A lysine wedged between a methionine and a phenylalanine on one face of a helix was the most distinctive residue of this site, a positive charge in an otherwise greasy stripe. The target was a bacterial relaxase/mobilization nuclease domain protein, possibly just one domain of it.

Target sequence: MAITKIHPIKSTLNLAIDYITKSEKTDEKILVSSFKCHPATAHIQFLKTREDNDTKGTVLARHLIQSFLPGEVDAIKAHEIGMKLCKKILKEDYEFVLATHIDRGHIHNHIIFNNVNYKTGKCYQSNKKITIKLGIKVMNYVKKISFQSLINIMKLTKENIKLRVNLGTNMTKIRKEILGSLNYDLI

Starting minibinder, 63 residues: SLKEALSMLKQRLKMFYNMMASWMKEIRDDAAKSGKGLSKEDQELLDEIQKNKDENKALIMAV

Here is the predicted structure of the unmutated complex.
């Protein structure tokens, strides 16, 4: 699993948004979502929000990158995880654009969000610990999906009934004793 | 095949284990750079990561 990274954007916001939303990277823009803006004009909306709130400082927006391992999730699931991450980190307080890239054999979520909270006019405060806490939740969600997929494969194949029975017993014990206390909810 | 799916899951769990170790190192390194030591929030987060890391290790051994 690749790590979640956040970088400031200090200039050329329109070019950054245009790059992450390119049709060839995002399955002809199917893998583009936004909140309180339209992807084609998001840079205008971000600058208007900053102007309306008399925002100071050089940081215009922030660029969050979330990478997945090959075969970890499909593109639609990755996009759903990206939207849940935005809701958790940004709490519907920041305009953003989400794009899921599929063009390099590794699925990546790119999120560009306004540095200014459109409700309060206050700037986003970077917090690495919040990013780590959300990383734990995403990791546990991916584990849940992976185990469910494995269980479904076991039920369909019948290639090794003894292996399936033994692993099913181990999985039941694991779910009851180890995973039963885990919180899998992203929200 | 089932064997391939188990191998991929085990590899993924090992990568998550290593990633959690990296997160713990980041928290401890940041506390050391600040000179203030581990806060209560830092210790709570380290404990949560350690619990998940131990559970991940148990899963690796079970798979």
């Amino acid at each position: 699993m690749a790590i979640t990274k956040i970088h400031p954007i200090k200039s050329t916001l329109n070019l950054a948004i245009d790059y992450i939303t390119k049709s060839e990277k995002t399955d002809e823009k199917i893998l583009v979502s936004s909140f309180k803006c339209h992807p084609a004009t998001a840079h205008i909306q971000f600058l208007k929000t900053r102007e309306d709130n008399d925002t100071k400082g050089t940081v215009l927006a922030r660029h969050l990158i979330q990478s997945f391992l090959p075969g970890e999730v499909d593109a639609i699931k990755a996009h759903e995880i990206g939207m849940k991450l935005c809701k958790k980190i940004l709490k519907e307080d920041y305009e953003f654009v989400l794009a899921t890239h599929i063009d390099r054999g590794h699925i990546h979520n790119h999120i560009i969000f306004n540095n200014v909270n459109y409700k309060t006019g206050k700037c986003y405060q970077s917090n690495k610990k919040i990013t780590i806490k959300l990383g734990i939740k995403v990791m546990n969600y991916v584990k849940k999906i992976s185990f469910q997929s494995l269980i479904n494969i076991m039920k369909l194949t019948k290639e090794n009934i003894k292996l399936r029975v033994n692993l099913g017993t181990n999985m039941t014990k694991i779910r009851k004793e180890i995973l039963g206390s885990l919180n899998y909810d992203l929200i | 095949s089932l064997k391939e799916a188990l191998s991929m899951l085990k590899q993924r769990l090992k990568m998550f284990y290593n990633m959690m170790a990296s997160w713990m190192k980041e928290i401890r390194d940041d506390a050391a750079k600040s000179g203030k030591g581990l806060s209560k929030e830092d210790q709570e987060l380290l404990d949560e990561i350690q619990k998940n890391k131990d559970e991940n290790k148990a899963l690796i051994m079970a798979v």

All structures and binding changes here were computed predictions, not lab measurements.

That lysine was target K143, flanked by M139 and F147. To one side lay I132, I136 and the basic cluster K128, K129 and K133, to the other the hydrophobic L150, I153 and M154, with L69 and E72 on a nearby loop. The binder laid two helices across this surface. A script chose the mutations and made each mutant from the working design, meaning the best one so far. Mutated positions always belong to the binder.

The first mutant carried L to A at position 2, L to F at position 6 and L to A at position 59, and binding was predicted to stay about the same. The alanines gave up most of the leucines' packing, including that against target I153 and F147, while F6 added target M154 and M171. The larger ring may have offset the losses. The starting sequence remained the working design.

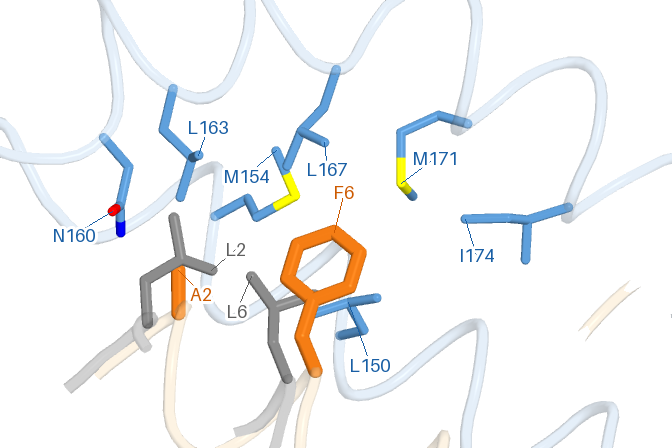
L to F at position 6 and L to A at position 2 near target L150, M154 and L167, with old side chains gray, new ones orange and target residues blue. Each close-up shows one of several predicted models, with close polar atoms joined by dashes; only those that persist from model to model count as bonds in the text.

For L to R at position 6 with E to L at position 26, the binding outlook was likely neutral. R6 traded target L150 and L167 for L163, and L26 found no steady partner where the glutamate had only grazed the target. Position 6 seemed tolerant, but neither mutation was kept.

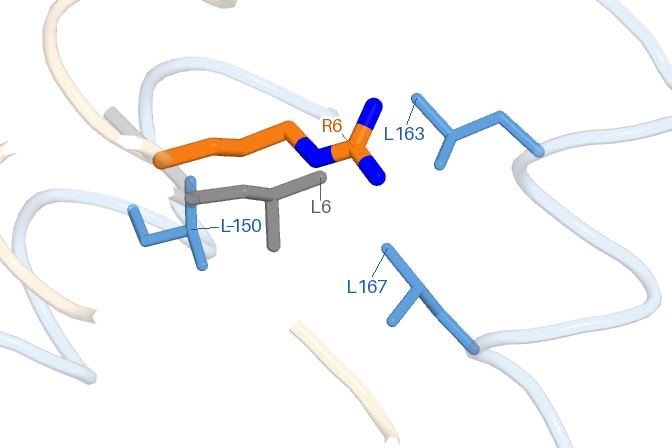
L to R at position 6, with target L150, L163 and L167.

With L to G at position 9 and I to M at position 27 in place, predicted binding fell, and both were dropped. M27 still lay against target I132, but G9 lost the leucine's contact with target F147 and the binder shifted. Glycine removes a side chain and tends to loosen helices, so it was the likelier culprit.

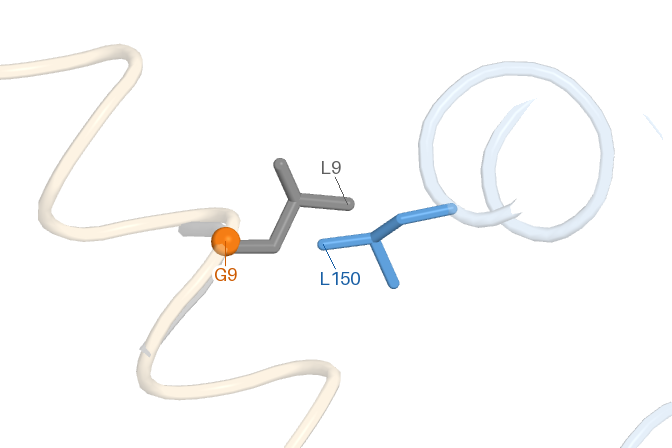
L to G at position 9 near target L150, with the old binder laid onto the new pose.

With L to M at position 6 and M to A at position 15 introduced, the modelled affinity rose, and this became the working design. M6 kept target L150 and L167 and added L163, while A15 only brushed target L69, where the methionine had rested. A flexible chain may have fitted the leucine patch better, or less bulk beside the loop may have helped.

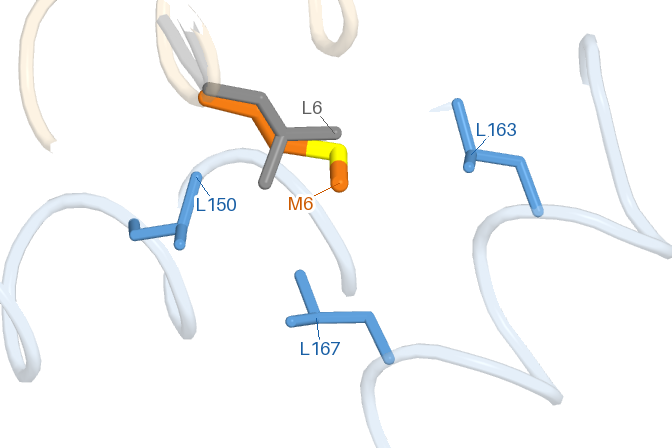
L to M at position 6, with target L150, L163 and L167.

With E to H at position 41 and N to A at position 56, the binder was predicted to hold the target far less firmly, and the pair was discarded. E41 had touched target K129, and N56 had hydrogen-bonded to target K143. The mutant could not be placed reliably, so blaming alanine's inability to make that bond was only an inference.

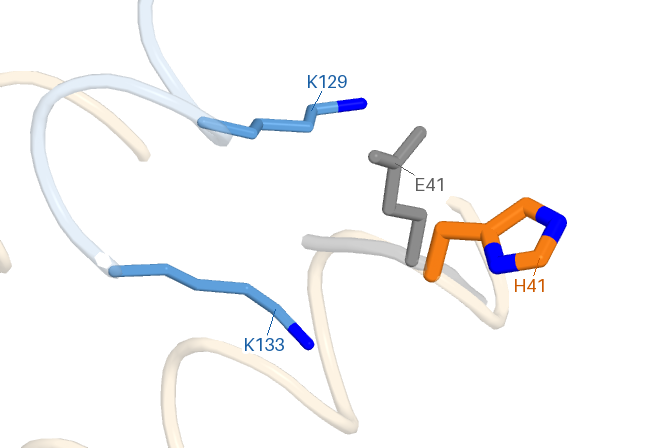
E to H at position 41, with target K129 and K133.

When L to K at position 2, R to T at position 12 and M to L at position 19 went in, predicted binding weakened, and none stayed. K2 abandoned most of the patch around target I153, M154 and L163. T12 lost the arginine's hydrogen bond to the target G71 backbone, and L19 kept only target M1. Any of these losses could have mattered.

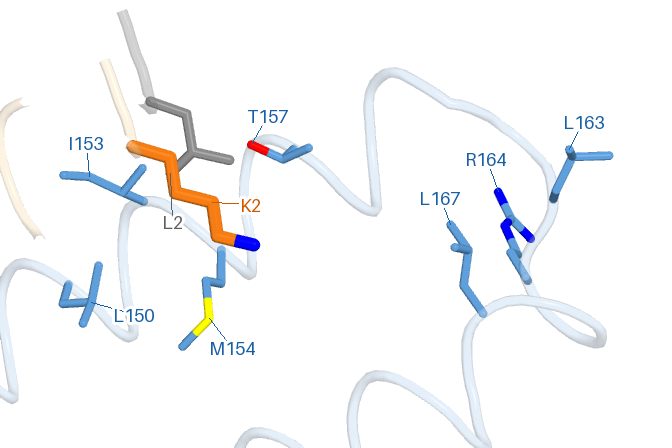
L to K at position 2, with target I153, M154 and L163.

For W to L at position 23 with V to N at position 63, the computed outlook was strongly negative, and both were rejected. W23 had covered target A2, I132, G135 and I136, and V63 had leaned on target F147. Less hydrophobic cover was a possible cause, but no trustworthy complex emerged to check it against.

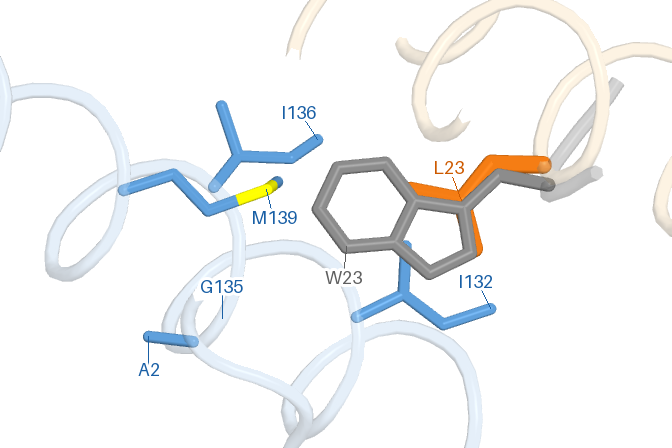
W to L at position 23, with target I132, G135 and I136.

With E to W at position 26 and A to H at position 62 in place, predicted binding stayed roughly level, so the working design stood. W26 exchanged a salt bridge to target K128 for packing across K128, K129 and I132, perhaps an even trade. H62 lost target I174 but kept a backbone hydrogen bond to target N170.

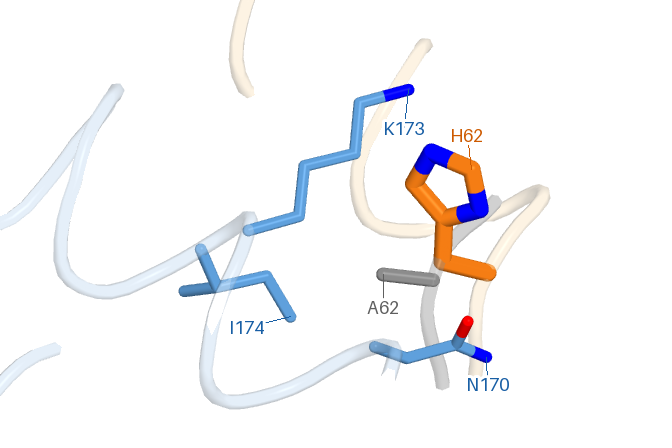
A to H at position 62, with target N170, K173 and I174.

With F to D at position 16, I to L at position 49 and L to Q at position 59 introduced, the computed affinity rose, and all three were carried forward. The phenylalanine had touched target M1, M139, V142 and K143, whereas D16 kept only M139. L49 settled onto target I132 and I136, and Q59 held on to target F147 while adding a hydrogen bond to K143. Binder R12 also gained a salt bridge to target E72. More polar surroundings plausibly suited K143, though no single mutation could be credited.

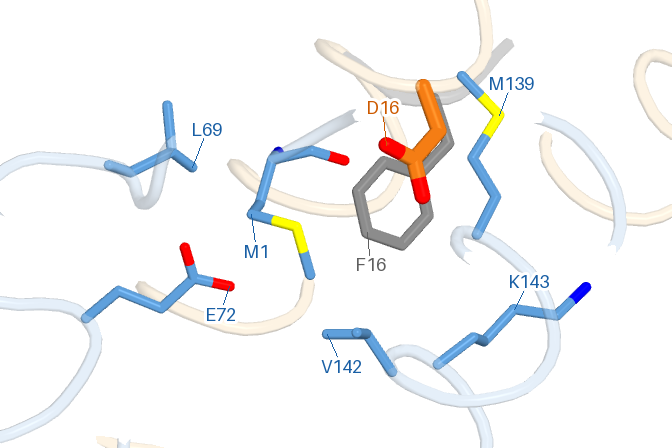
F to D at position 16, with target M139, V142 and K143.

With W to E at position 23 and E to D at position 41, the binder was predicted to hold the target more firmly, and both joined the working design. E23 kept target I132 but gave up G135 and M139. D41 formed a salt bridge to target K129, which the glutamate had scarcely reached. Binder E44 picked up bridges to target K129 and K133, while binder D42 lost its bridge to K129. Better charge matching at the lysine cluster may have outweighed the lost ring.

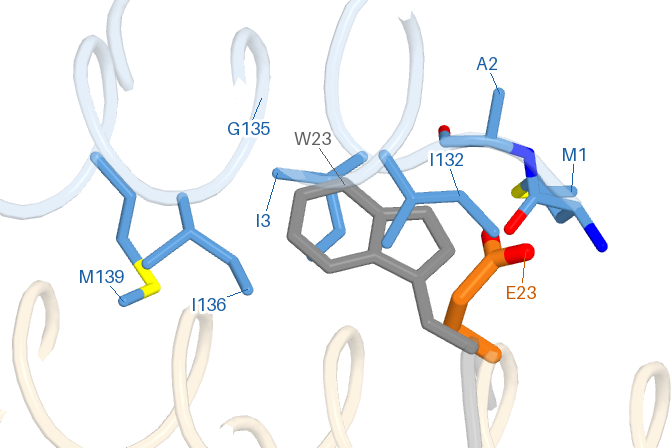
W to E at position 23, with target I132, G135 and M139.

When R to I at position 12 and N to S at position 52 went in, predicted binding weakened sharply, and neither was kept. I12 touched target E72 but could not form the arginine's salt bridge, and binder M8 also left that loop. The shorter S52 lost the hydrogen bond to target N140. Losing a polar anchor on each helix probably explained the drop.

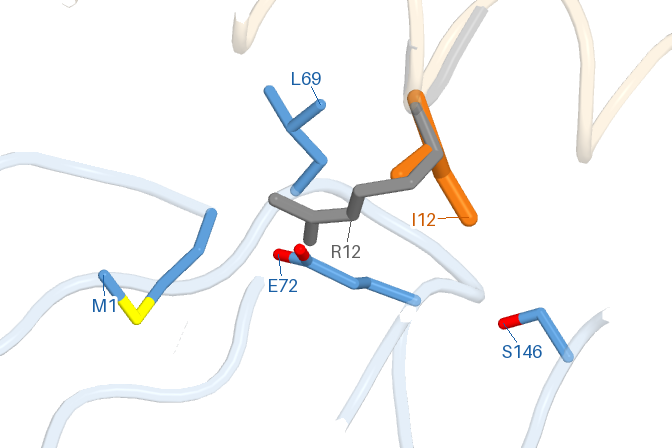
R to I at position 12 near target L69 and E72, with the old binder laid onto the new pose.

For A to L at position 5 with A to M at position 15, the binding outlook was likely negative, and the alanines stayed. L5 rested on target S149, L150 and I153, a patch the alanine had only skimmed, and M15 touched target L69 as A15 had. The contacts did not explain the decline.

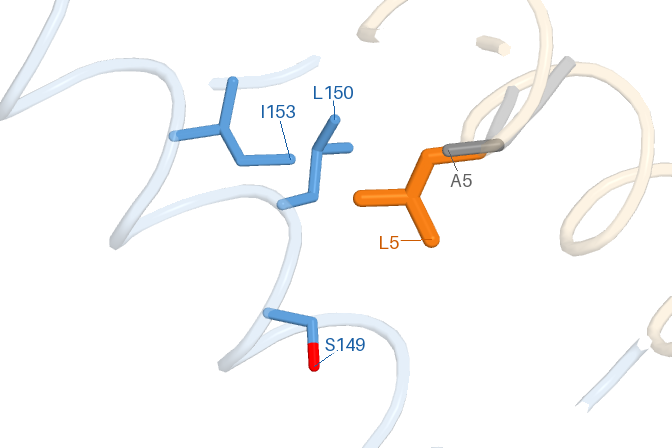
A to L at position 5 near target S149, L150 and I153, with the old binder laid onto the new pose.

With A to F at position 15, E to Y at position 48 and N to Q at position 56 in place, predicted binding fell steeply, and the mutant was set aside. F15 added target M1, and Q56 still hydrogen-bonded to target K143. However, target K133 lost its salt bridges from binder positions 44 and 48, and binder M8 lost target L69 and E72. Weaker charge pairing and crowding at the loop were both plausible causes.

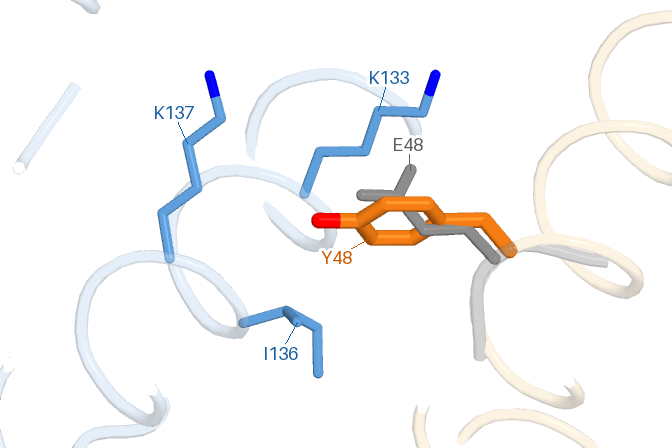
E to Y at position 48 near target K133 and I136, with the old binder laid onto the new pose.

With M to Q at position 19, E to N at position 48 and E to Q at position 55 introduced, the modelled affinity fell a long way, and none was retained. Position 19 moved from target I3 to M139, and the amides at 48 and 55 forfeited salt bridges to target K133 and K143. This suggested that those lysines needed charged partners.

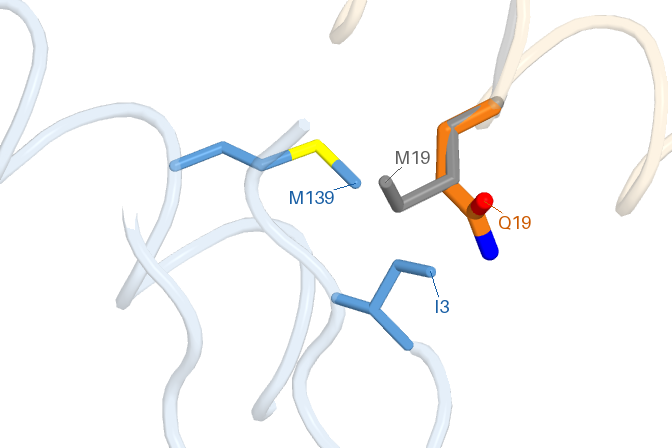
M to Q at position 19 near target I3 and M139, with the old binder laid onto the new pose.

With E to F at position 23 and I to D at position 27, the binder was predicted to hold the target far less firmly, and both were dropped. E23 and I27 had both rested on target I132, and the mutant had no dependable placement. Since position 23 had accommodated an aromatic before, replacing I27 with a short, charged side chain was the stronger suspect.

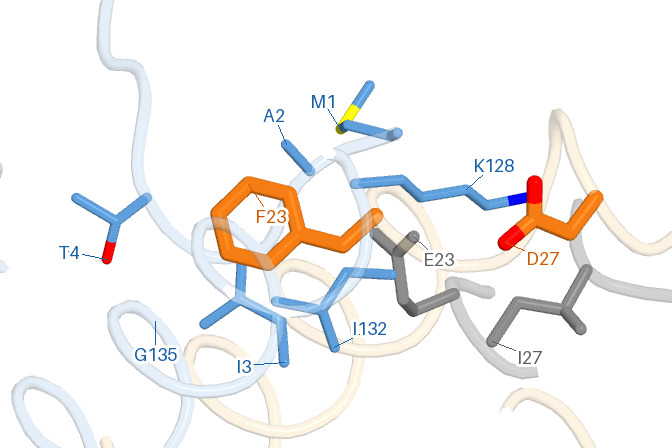
E to F at position 23 and I to D at position 27 near target K128 and I132, with the mutant laid onto the earlier design's pose.

When L to F at position 9 and E to W at position 26 went in, predicted binding weakened, and the working design was unchanged. F9 spread beyond target S146 and F147 to K143, L150 and M171, but binder L13 lost F147. W26 swapped a hydrogen bond to the target M1 backbone for packing on K128, K129 and I132. The rings may have displaced useful neighbouring contacts.

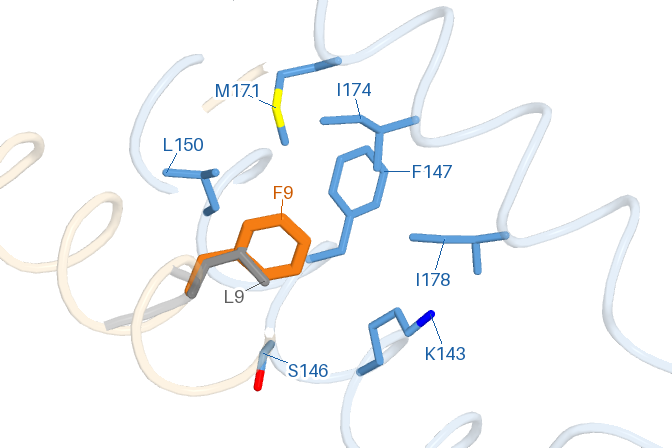
L to F at position 9 near target S146, F147 and L150, with the old binder laid onto the new pose.

For R to K at position 12, D to S at position 41 and L to Y at position 49, the computed outlook was strongly negative, and none was adopted. K12 preserved the salt bridge to target E72 but lost L69, and binder M8 again left the loop. S41 gave up the bridge to target K129, and Y49's added contact with target I132 apparently did not compensate.

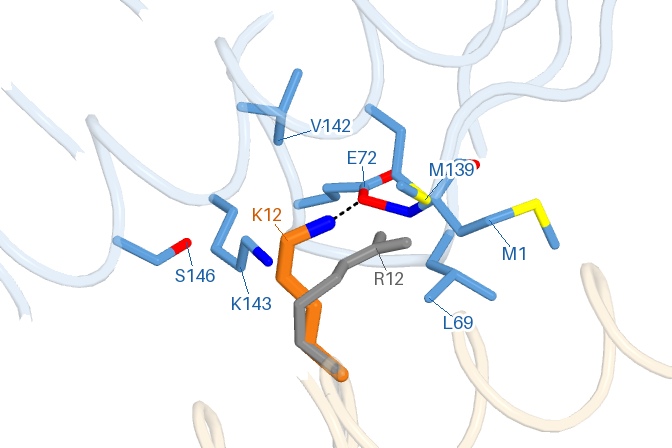
R to K at position 12 near target L69, E72 and V142, with the old binder laid onto the new pose.

The best design overall was the tenth mutant, which had a confidently modelled interface and was predicted to bind far better than the start. Its new residues were M6, A15, D16, E23, D41, L49 and Q59.

Final sequence: SLKEAMSMLKQRLKADYNMMASEMKEIRDDAAKSGKGLSKDDQELLDELQKNKDENKAQIMAV

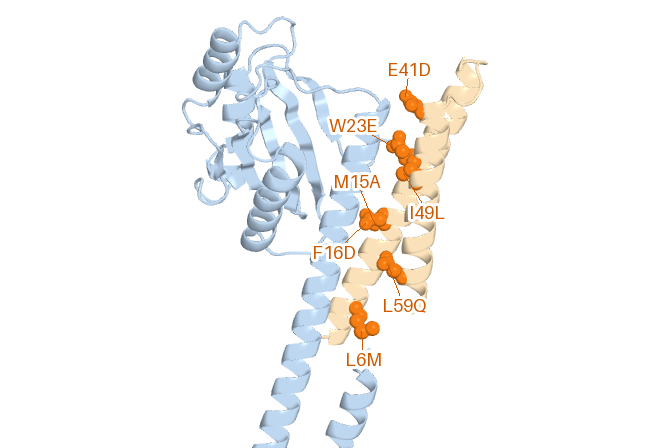
The whole final complex, with the target pale blue, the binder pale orange and side chains that differ from the start as orange spheres.

Taken together, the predictions favored polar partners for the target's lysines, although every mutant combined mutations, so each preference remained an inference. Binder D41, E44 and E48 supplied acids for target K129 and K133. Binder E55, N56 and Q59 met target K143 with a salt bridge and hydrogen bonds, and binder N52 offered an amide to target N140. At the target's L69 and E72 loop, the favored binder residues were arginine at position 12 and a small alanine at position 15.

For the hydrophobic stripe, the predictions favored medium aliphatic side chains, with binder L9 and L13 on target F147, binder I27 and L45 on target I132, and binder L49 on target I136. Position 6 was forgiving, and acids could replace the aromatics at positions 16 and 23. They disfavored mutants that neutralized the acids at positions 41, 48 and 55, replaced R12, altered N52 or N56, put glycine or phenylalanine at position 9, or charged position 27. Extra bulk often added contacts without improving predicted binding.